The surface covered by this 66-residue minibinder lay on an Fe-S metabolism associated domain-containing protein from Alphaproteobacteria. It combined aromatic and aliphatic side chains on several helices with acidic loop residues and a pair of arginines.

Target sequence: MTDRPAISDLQEELIDDFALFDDWMDRYRYIIQMGDALPALSAEEMVDGNLLKGCQSQVWLLRGRSDEGRVQLRGTSDAAIVRGLVALMLRVYDDQPAQDILDHPPRFIAEIGLDEHLSPTRKNGLASMVSAIMDEARSAL

Starting binder: MTPEEEDRDFLATLLMKFDAEPAPPLERFLEDGDEAALEEFLRELEERPPAAREMIAEFRRRRRRR

Folding the sequences together gives this model.
């Protein structure tokens, strides 16, 4: 892997991938599968200090930086759909330059229809994830 | 819409509205048409949250009228 794909390209890939599904049952199952593929966190990482505030489900988000200053993200959740939402956010934003994260809000969320299909509780949790990622990017500048 | 497509659409809406997972019984129904597995899934979902009971009752009513 000689280059990290740009955030705009990663969002377009997600939008294109979801456009291939004909119904929301298959899109929903795909989101769950993405969450199931997330690397597990250790018990020492799944502590209250890493819990994301504002989420009804438990979401752990680990935030760090590479030697080159890129924002590094890992995470999981105790709810399968929320874990899938974490996976979507990490696919786009993990290991990316902080300024690029700030310049590219997650437009894929609306484009793939999550705004229309998620419950209000899930939408609020997703917004909290977005805010936490943007806050980390701001702190890394 | 076919009855199968209607069922998939209703079930997806149900899963998303109530933050439910496509647990193994639902997967068996989606892949094999296993009606007993579908009922197992619906009964589990009715136990949490109670708000799902009315929507599940509507789902069952629609299927019976076919």
């Amino acid at each position: 892997m000689t280059d990290r794909p740009a955030i705009s390209d990663l969002q377009e890939e997600l939008i294109d991938d979801f456009a291939l599904f004909d119904d929301w049952m298959d899109r929903y199952r795909y989101i769950i599968q993405m969450g199931d593929a997330l690397p597990a966190l250790s018990a020492e990482e799944m502590v209250d200090g890493n819990l994301l505030k504002g989420c009804q489900s438990q979401v752990w988000l680990l935030r760090g930086r590479s030697d080159e200053g890129r924002v590094q993200l890992r995470g999981t959740s105790d709810a399968a759909i929320v874990r899938g939402l974490v996976a979507l956010m990490l696919r786009v934003y993990d290991d990316q330059p902080a300024q690029d994260i700030l310049d590219h809000p997650p437009r894929f969320i609306a484009e793939i229809g999550l705004d229309e299909h998620l419950s209000p509780t899930r939408k609020n949790g997703l917004a909290s994830m977005v805010s936490a990622i943007m806050d980390e990017a701001r702190s890394a500048l | 819409m076919t009855p199968e497509e209607e069922d998939r659409d209703f079930l997806a809406t149900l899963l998303m509205k109530f933050d439910a997972e496509p647990a193994p019984p639902l997967e068996r129904f989606l892949e094999d048409g296993d009606e007993a597995a579908l009922e197992e899934f619906l009964r589990e979902l009715e136990e949490r949250p109670p708000a799902a009971r009315e929507m599940i009752a509507e789902f069952r009513r629609r299927r019976r009228r076919r």

All structures were predicted, and every verdict on binding was computed from them rather than measured.

Initially, the binder's first helix lay against target W24, M25 and Y28. The following loop reached target A80 and R122, and the second helix met target M25 and R29. This design was the first running best, and each variant was made from the running best of its day.

The first variant was T13->S + K17->M. Binder T13 had no lasting contact, and K17 grazed target S119. Incorporating the pair was predicted to reduce affinity. No reliable bound arrangement emerged to explain why.

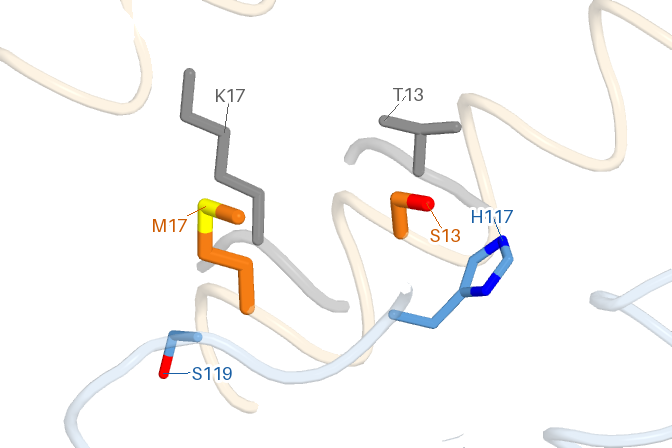
T13->S + K17->M near target H117 and S119, with old side chains gray, new ones orange and target residues blue. These views use one predicted model apiece and draw its polar contacts as dashes; the description keeps to bonds found in a majority of the models.

R8->Q + E27->A replaced an arginine that packed against target D23 and M25 and formed salt bridges with D23 and D26, and a glutamate paired with target R29. Per the model, binding moved sharply downward. The binder could not be placed with confidence, plausibly because both sets of charge pairs were removed.

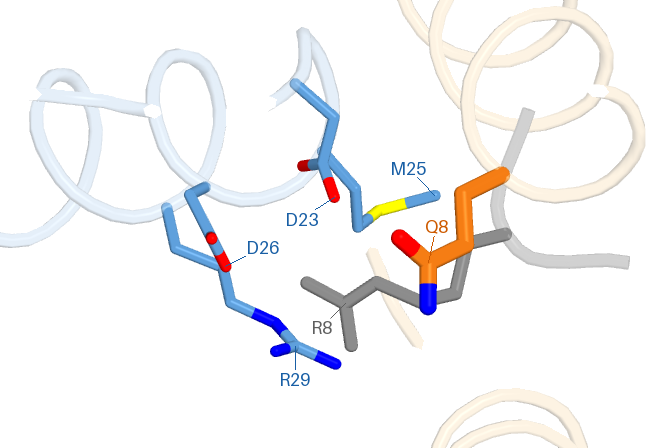
R8->Q near target D23, M25, D26 and R29.

In D9->S + A12->G + A20->L + P22->M, binder D9 had lacked a steady partner and A12 had rested on target W24 and M25. In the loop, A20 had made a backbone hydrogen bond to target Y28, and P22 had touched target Y28 and I32. Modeling suggested that the binder gained affinity, and this became the running best.

Binder S9 met target D23 and W24, hydrogen-bonding to the latter's backbone, while G12 only skimmed the surface. L20 kept the backbone bond, and M22 met target M25. Binder T13 and K17 gained target H117 and binder M16 gained target I31, although binder E21 lost its packing against target A80. Smaller side chains may have let the helix settle closer, but no mutation was tested alone.

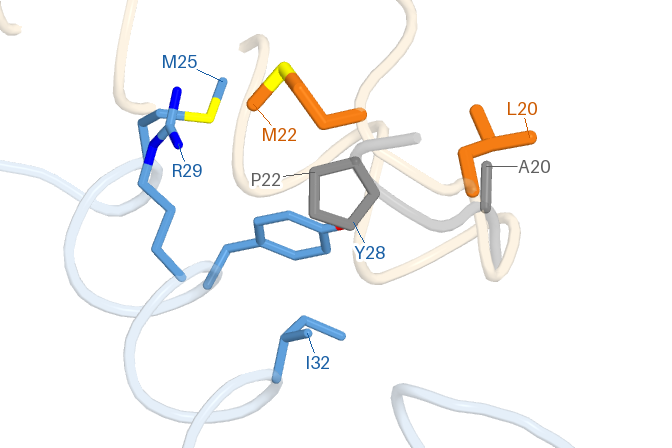
A20->L + P22->M near target M25, Y28, R29 and I32.

E5->Q + K17->M altered a glutamate near target D22 and a lysine now lying on target H117 and L118. For this variant, predicted binding improved, and both mutations were carried forward. Binder Q5 brushed target D22 and D23, while M17 kept the lysine's contacts. Relief of charge repulsion and an uncharged packing partner could each have helped. K17->M had also appeared in the first variant, so its companions or background apparently mattered.

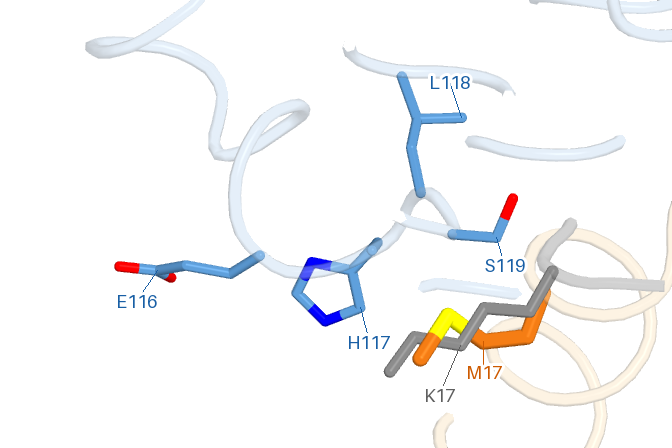
K17->M near target E116, H117, L118 and S119.

R8->L + M22->F changed the arginine bridging target D23 and D26, and the loop methionine that touched target M25 and bonded through its backbone to Y28. The modeled complex seemed much more loosely bound. Its geometry was uncertain, but leucine could not have supplied the salt bridges.

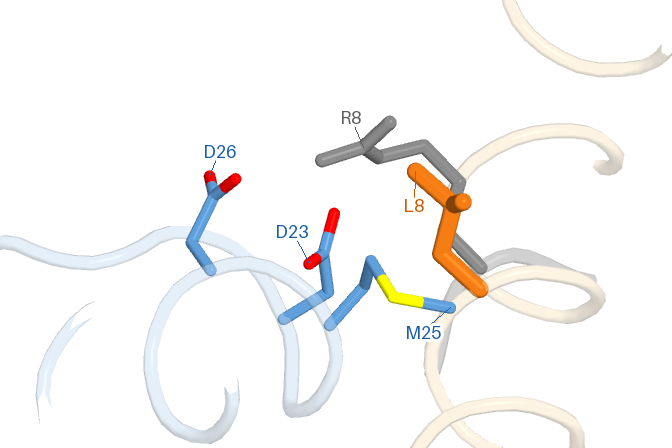
R8->L, laid onto the earlier design's pose, near target D23, M25 and D26.

Next came Q5->E + E21->D + M22->D + A36->E. Binder Q5 had grazed target D22 and D23, and binder E21 target Y28 and A80; binder M22 had rested on target M25, while A36 had no steady contact. Incorporating these mutations was predicted to reduce affinity greatly. Binder D21 engaged target A79 and A80, but position 22 lost its contacts and binder R8 stopped packing against target D23. Added negative charge may have suited this partly acidic surface poorly.

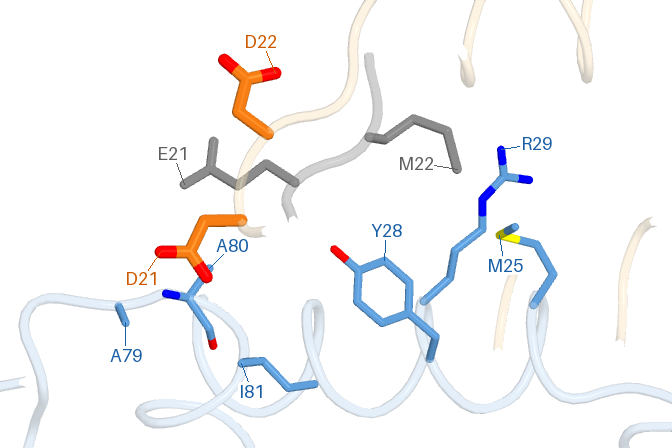
E21->D + M22->D near target M25, Y28, R29, A79, A80 and I81.

L11->F + M17->F + D19->F + L20->V involved, respectively, a glancing contact with target M25, packing against H117 and L118, a salt bridge to R122 and a backbone bond to Y28. Per the model, binding fell steeply. No dependable pose was found; crowding by three rings and loss of the salt bridge were possible causes.

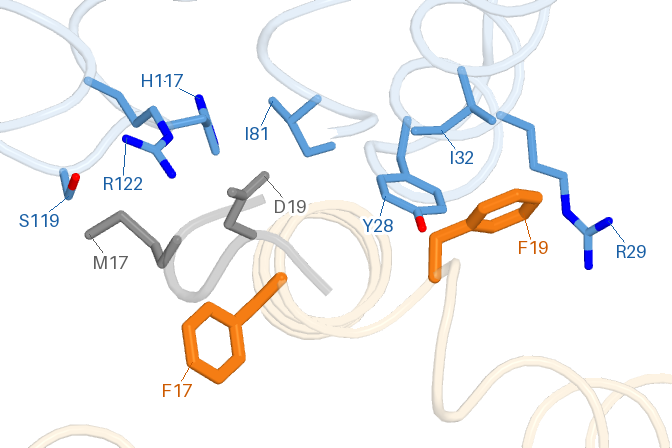
M17->F + D19->F, laid onto the earlier pose, near target Y28, R29, I32, I81, H117, S119 and R122.

S9->E + M17->I replaced the serine bonded to the backbone of target W24 and the methionine on target H117 and L118. Modeling suggested a large loss of affinity. The binder's placement was unresolved, though glutamate beside target D23 could have been repelled.

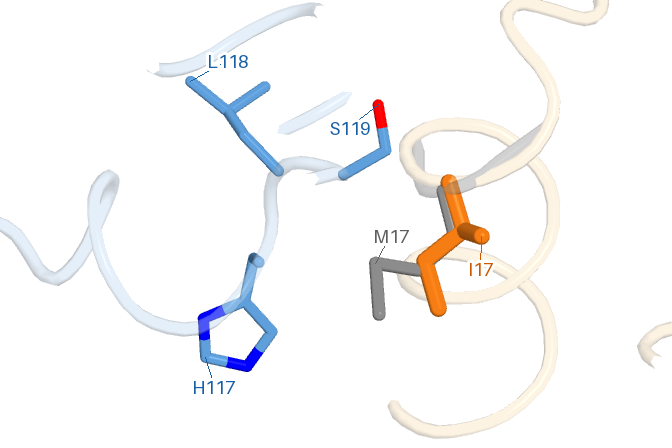
M17->I, laid onto the earlier pose, near target H117, L118 and S119.

L15->M + L45->V changed one leucine lying against target M25 and Y28 and another, in the third helix, without steady target contact. For this variant, computed binding improved, making it the running best. Binder M15 kept the same partners, and R8 gained a backbone-to-backbone hydrogen bond with target M25, while binder S9 and M22 lost their packing against target D23 and M25, respectively. Flexible methionine perhaps eased the helix into place, although an indirect effect of V45 remained possible.

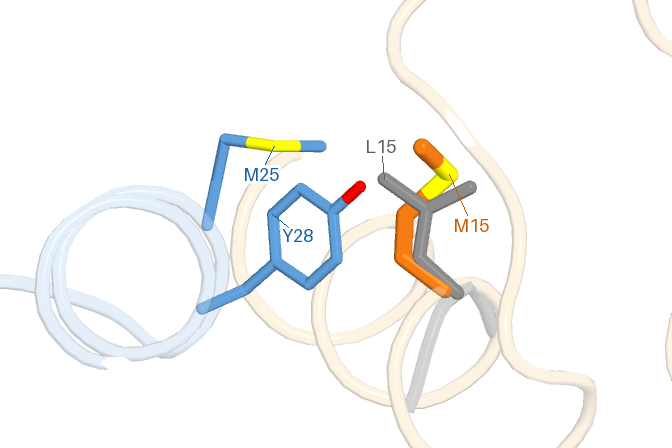
L15->M near target M25 and Y28.

In R8->K + L11->V + M15->F + L26->E, all four original residues had touched target M25, binder L11 and L26 only lightly. The predicted complex seemed far more loosely bound. Binder K8 kept both salt bridges, V11 packed against target M25, and F15 added a backbone bond to target R122. However, the backbone bonds from binder positions 8 and 20 disappeared, as did the packing of L30. A bulkier ring may have shifted the helix.

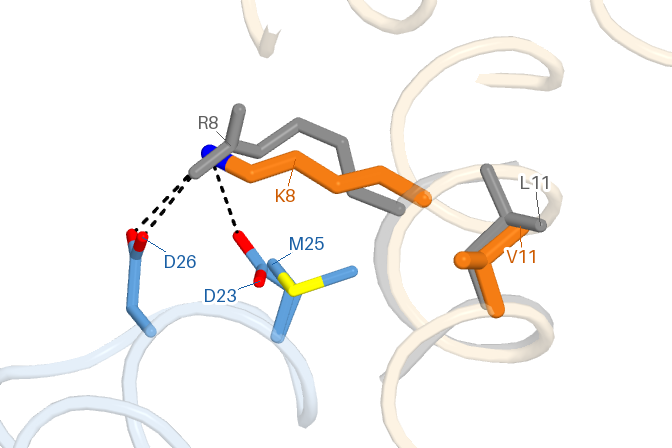
R8->K + L11->V near target D23, M25 and D26.

R8->D + S9->A + D19->N + L20->N addressed four polar links, respectively to target D23 and D26, to W24, to I81 and R122, and to Y28. Incorporating the set was expected to cut affinity severely. No trustworthy arrangement resulted, and placing an aspartate opposite two target aspartates was a likely contributor.

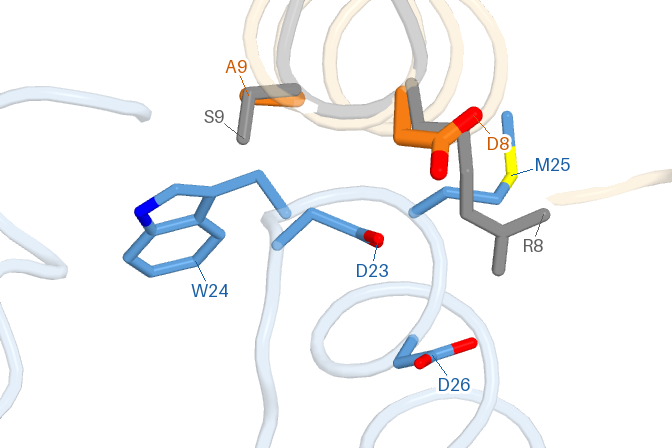
R8->D + S9->A, laid onto the earlier pose, near target D23, W24, M25 and D26.

R8->H + E21->V exchanged the salt-bridging arginine and a glutamate that grazed target Y28. Per the model, binding moved far below that of the running best. Binder V21 still grazed that tyrosine, but H8 retained only packing against target D23. Histidine, shorter and mostly neutral, probably could not replace arginine, and a new hydrogen bond from binder T13 to target H117 seemed insufficient compensation.

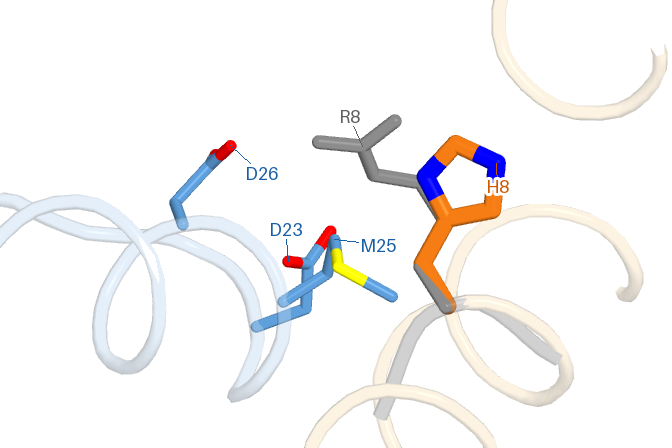
R8->H near target D23, M25 and D26.

In M15->L + M16->Y, the first methionine had touched target M25 and Y28, and the second target W24, Y28, I31 and I81. Modeling suggested that the binder lost much affinity. Binder Y16 reached target L114, L118 and R122 but left Y28, and binder R8 lost its backbone bond. Accommodating tyrosine may have displaced the helix, although the return to L15 could also have contributed.

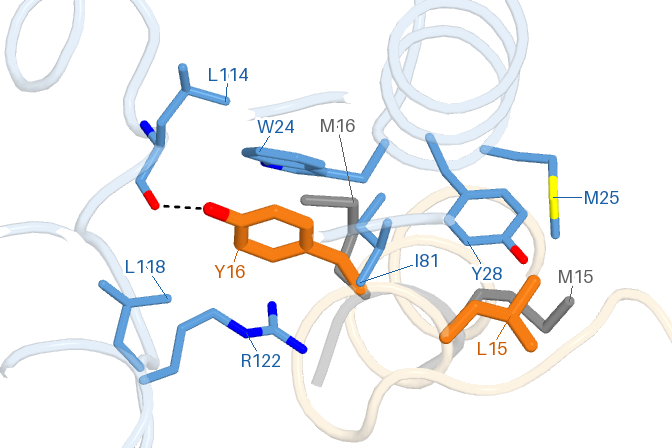
M15->L + M16->Y near target W24, M25, Y28, I81, L114, L118 and R122.

S9->D + G12->A restored two starting residues, where serine had bonded to target W24 and glycine had skimmed W24, M25 and Y28. For this variant, predicted binding deteriorated markedly. Both new residues packed against target W24, but the backbone-directed bonds of binder positions 8 and 9 vanished, and binder M16 traded target I31 for H117. Even a methyl group might have held the helix away, though the added charge was another candidate.

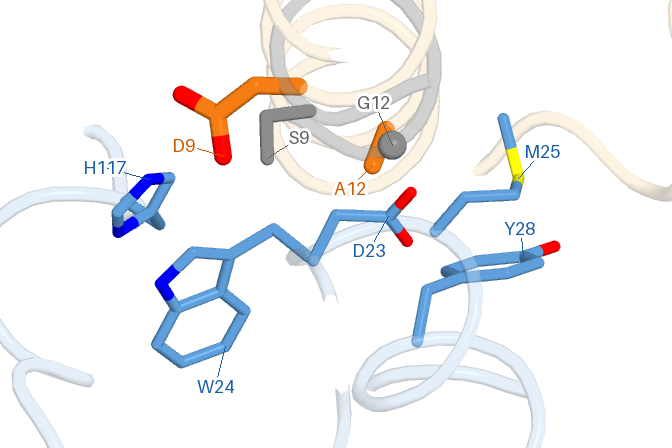
S9->D + G12->A near target D23, W24, M25, Y28 and H117.

L11->D + M15->E replaced a leucine brushing target M25 and a methionine covering target M25 and Y28. The modeled complex seemed much less tightly bound. It had no well-defined pose, plausibly because carboxylates are costly to bury against nonpolar side chains.

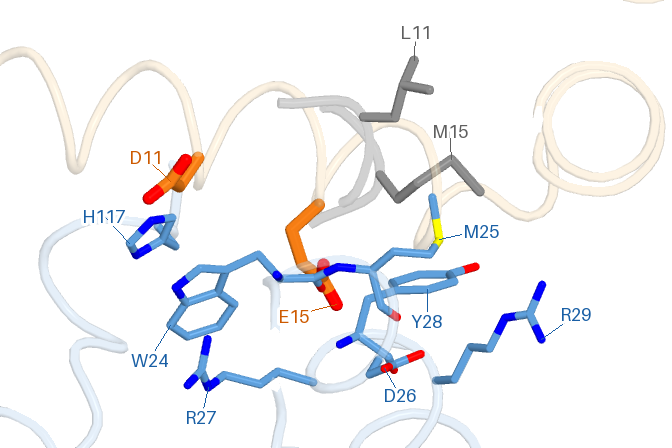
L11->D + M15->E, laid onto the earlier pose, near target W24, M25, D26, R27, Y28, R29 and H117.

In L11->M + G12->A + M17->N + L30->F, binder L11 and G12 had lightly touched target M25, binder L30 had packed against it, and binder M17 had lain on target H117 and L118. Incorporating these mutations was predicted to reduce affinity substantially. Binder M11 and F30 kept their predecessors' contacts, and N17 bonded to the backbones of target H117 and S119. Yet as binder A12 pressed on target W24 and M25, the bonds from binder R8 and S9 to the target backbone were again lost, supporting the idea that position 12 had little room.

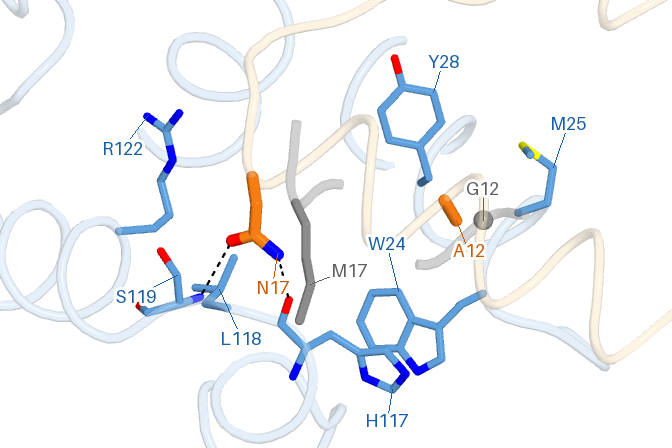
G12->A + M17->N near target W24, M25, Y28, H117, L118, S119 and R122.

The best design overall carried E5->Q + D9->S + A12->G + L15->M + K17->M + A20->L + P22->M + L45->V. It had a confidently modeled interface and was predicted to bind far better than the start.

Final binder: MTPEQEDRSFLGTLMMMFDLEMAPPLERFLEDGDEAALEEFLREVEERPPAAREMIAEFRRRRRRR

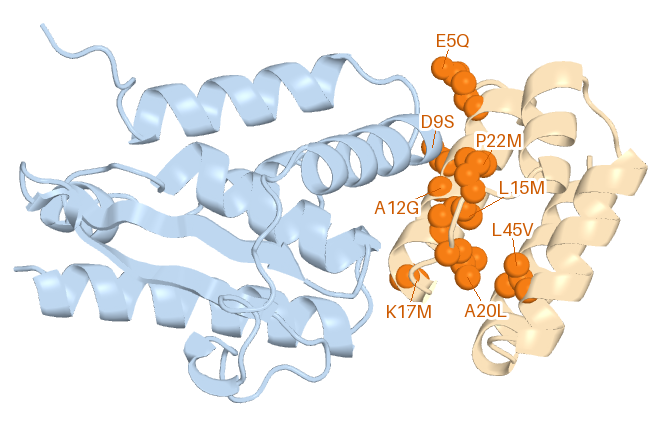
The final complex, with the target pale blue, the binder pale orange and side chains differing from the start as orange spheres.

The predictions favored a first helix seated closely on target W24, M25 and Y28. On the binder, that meant arginine at 8 to pair with target D23 and D26, serine at 9 to reach the target backbone, and glycine at 12 to leave room. Flexible methionines suited positions 15 to 17, while binder T13 and L30 covered target H117 and M25. In the loop, aspartate at 19 engaged target I81 and R122, and the backbone at 20 held target Y28.

Because mutations always came in groups, these individual preferences remained inferences. The predictions disfavored variants that replaced binder R8, even with lysine, enlarged position 12, put acids at 9, 11, 15 or 22, or put aromatic rings at 15 to 17 or 19. New contacts elsewhere did not appear to offset the loss of the hydrogen bonds that seated the helix.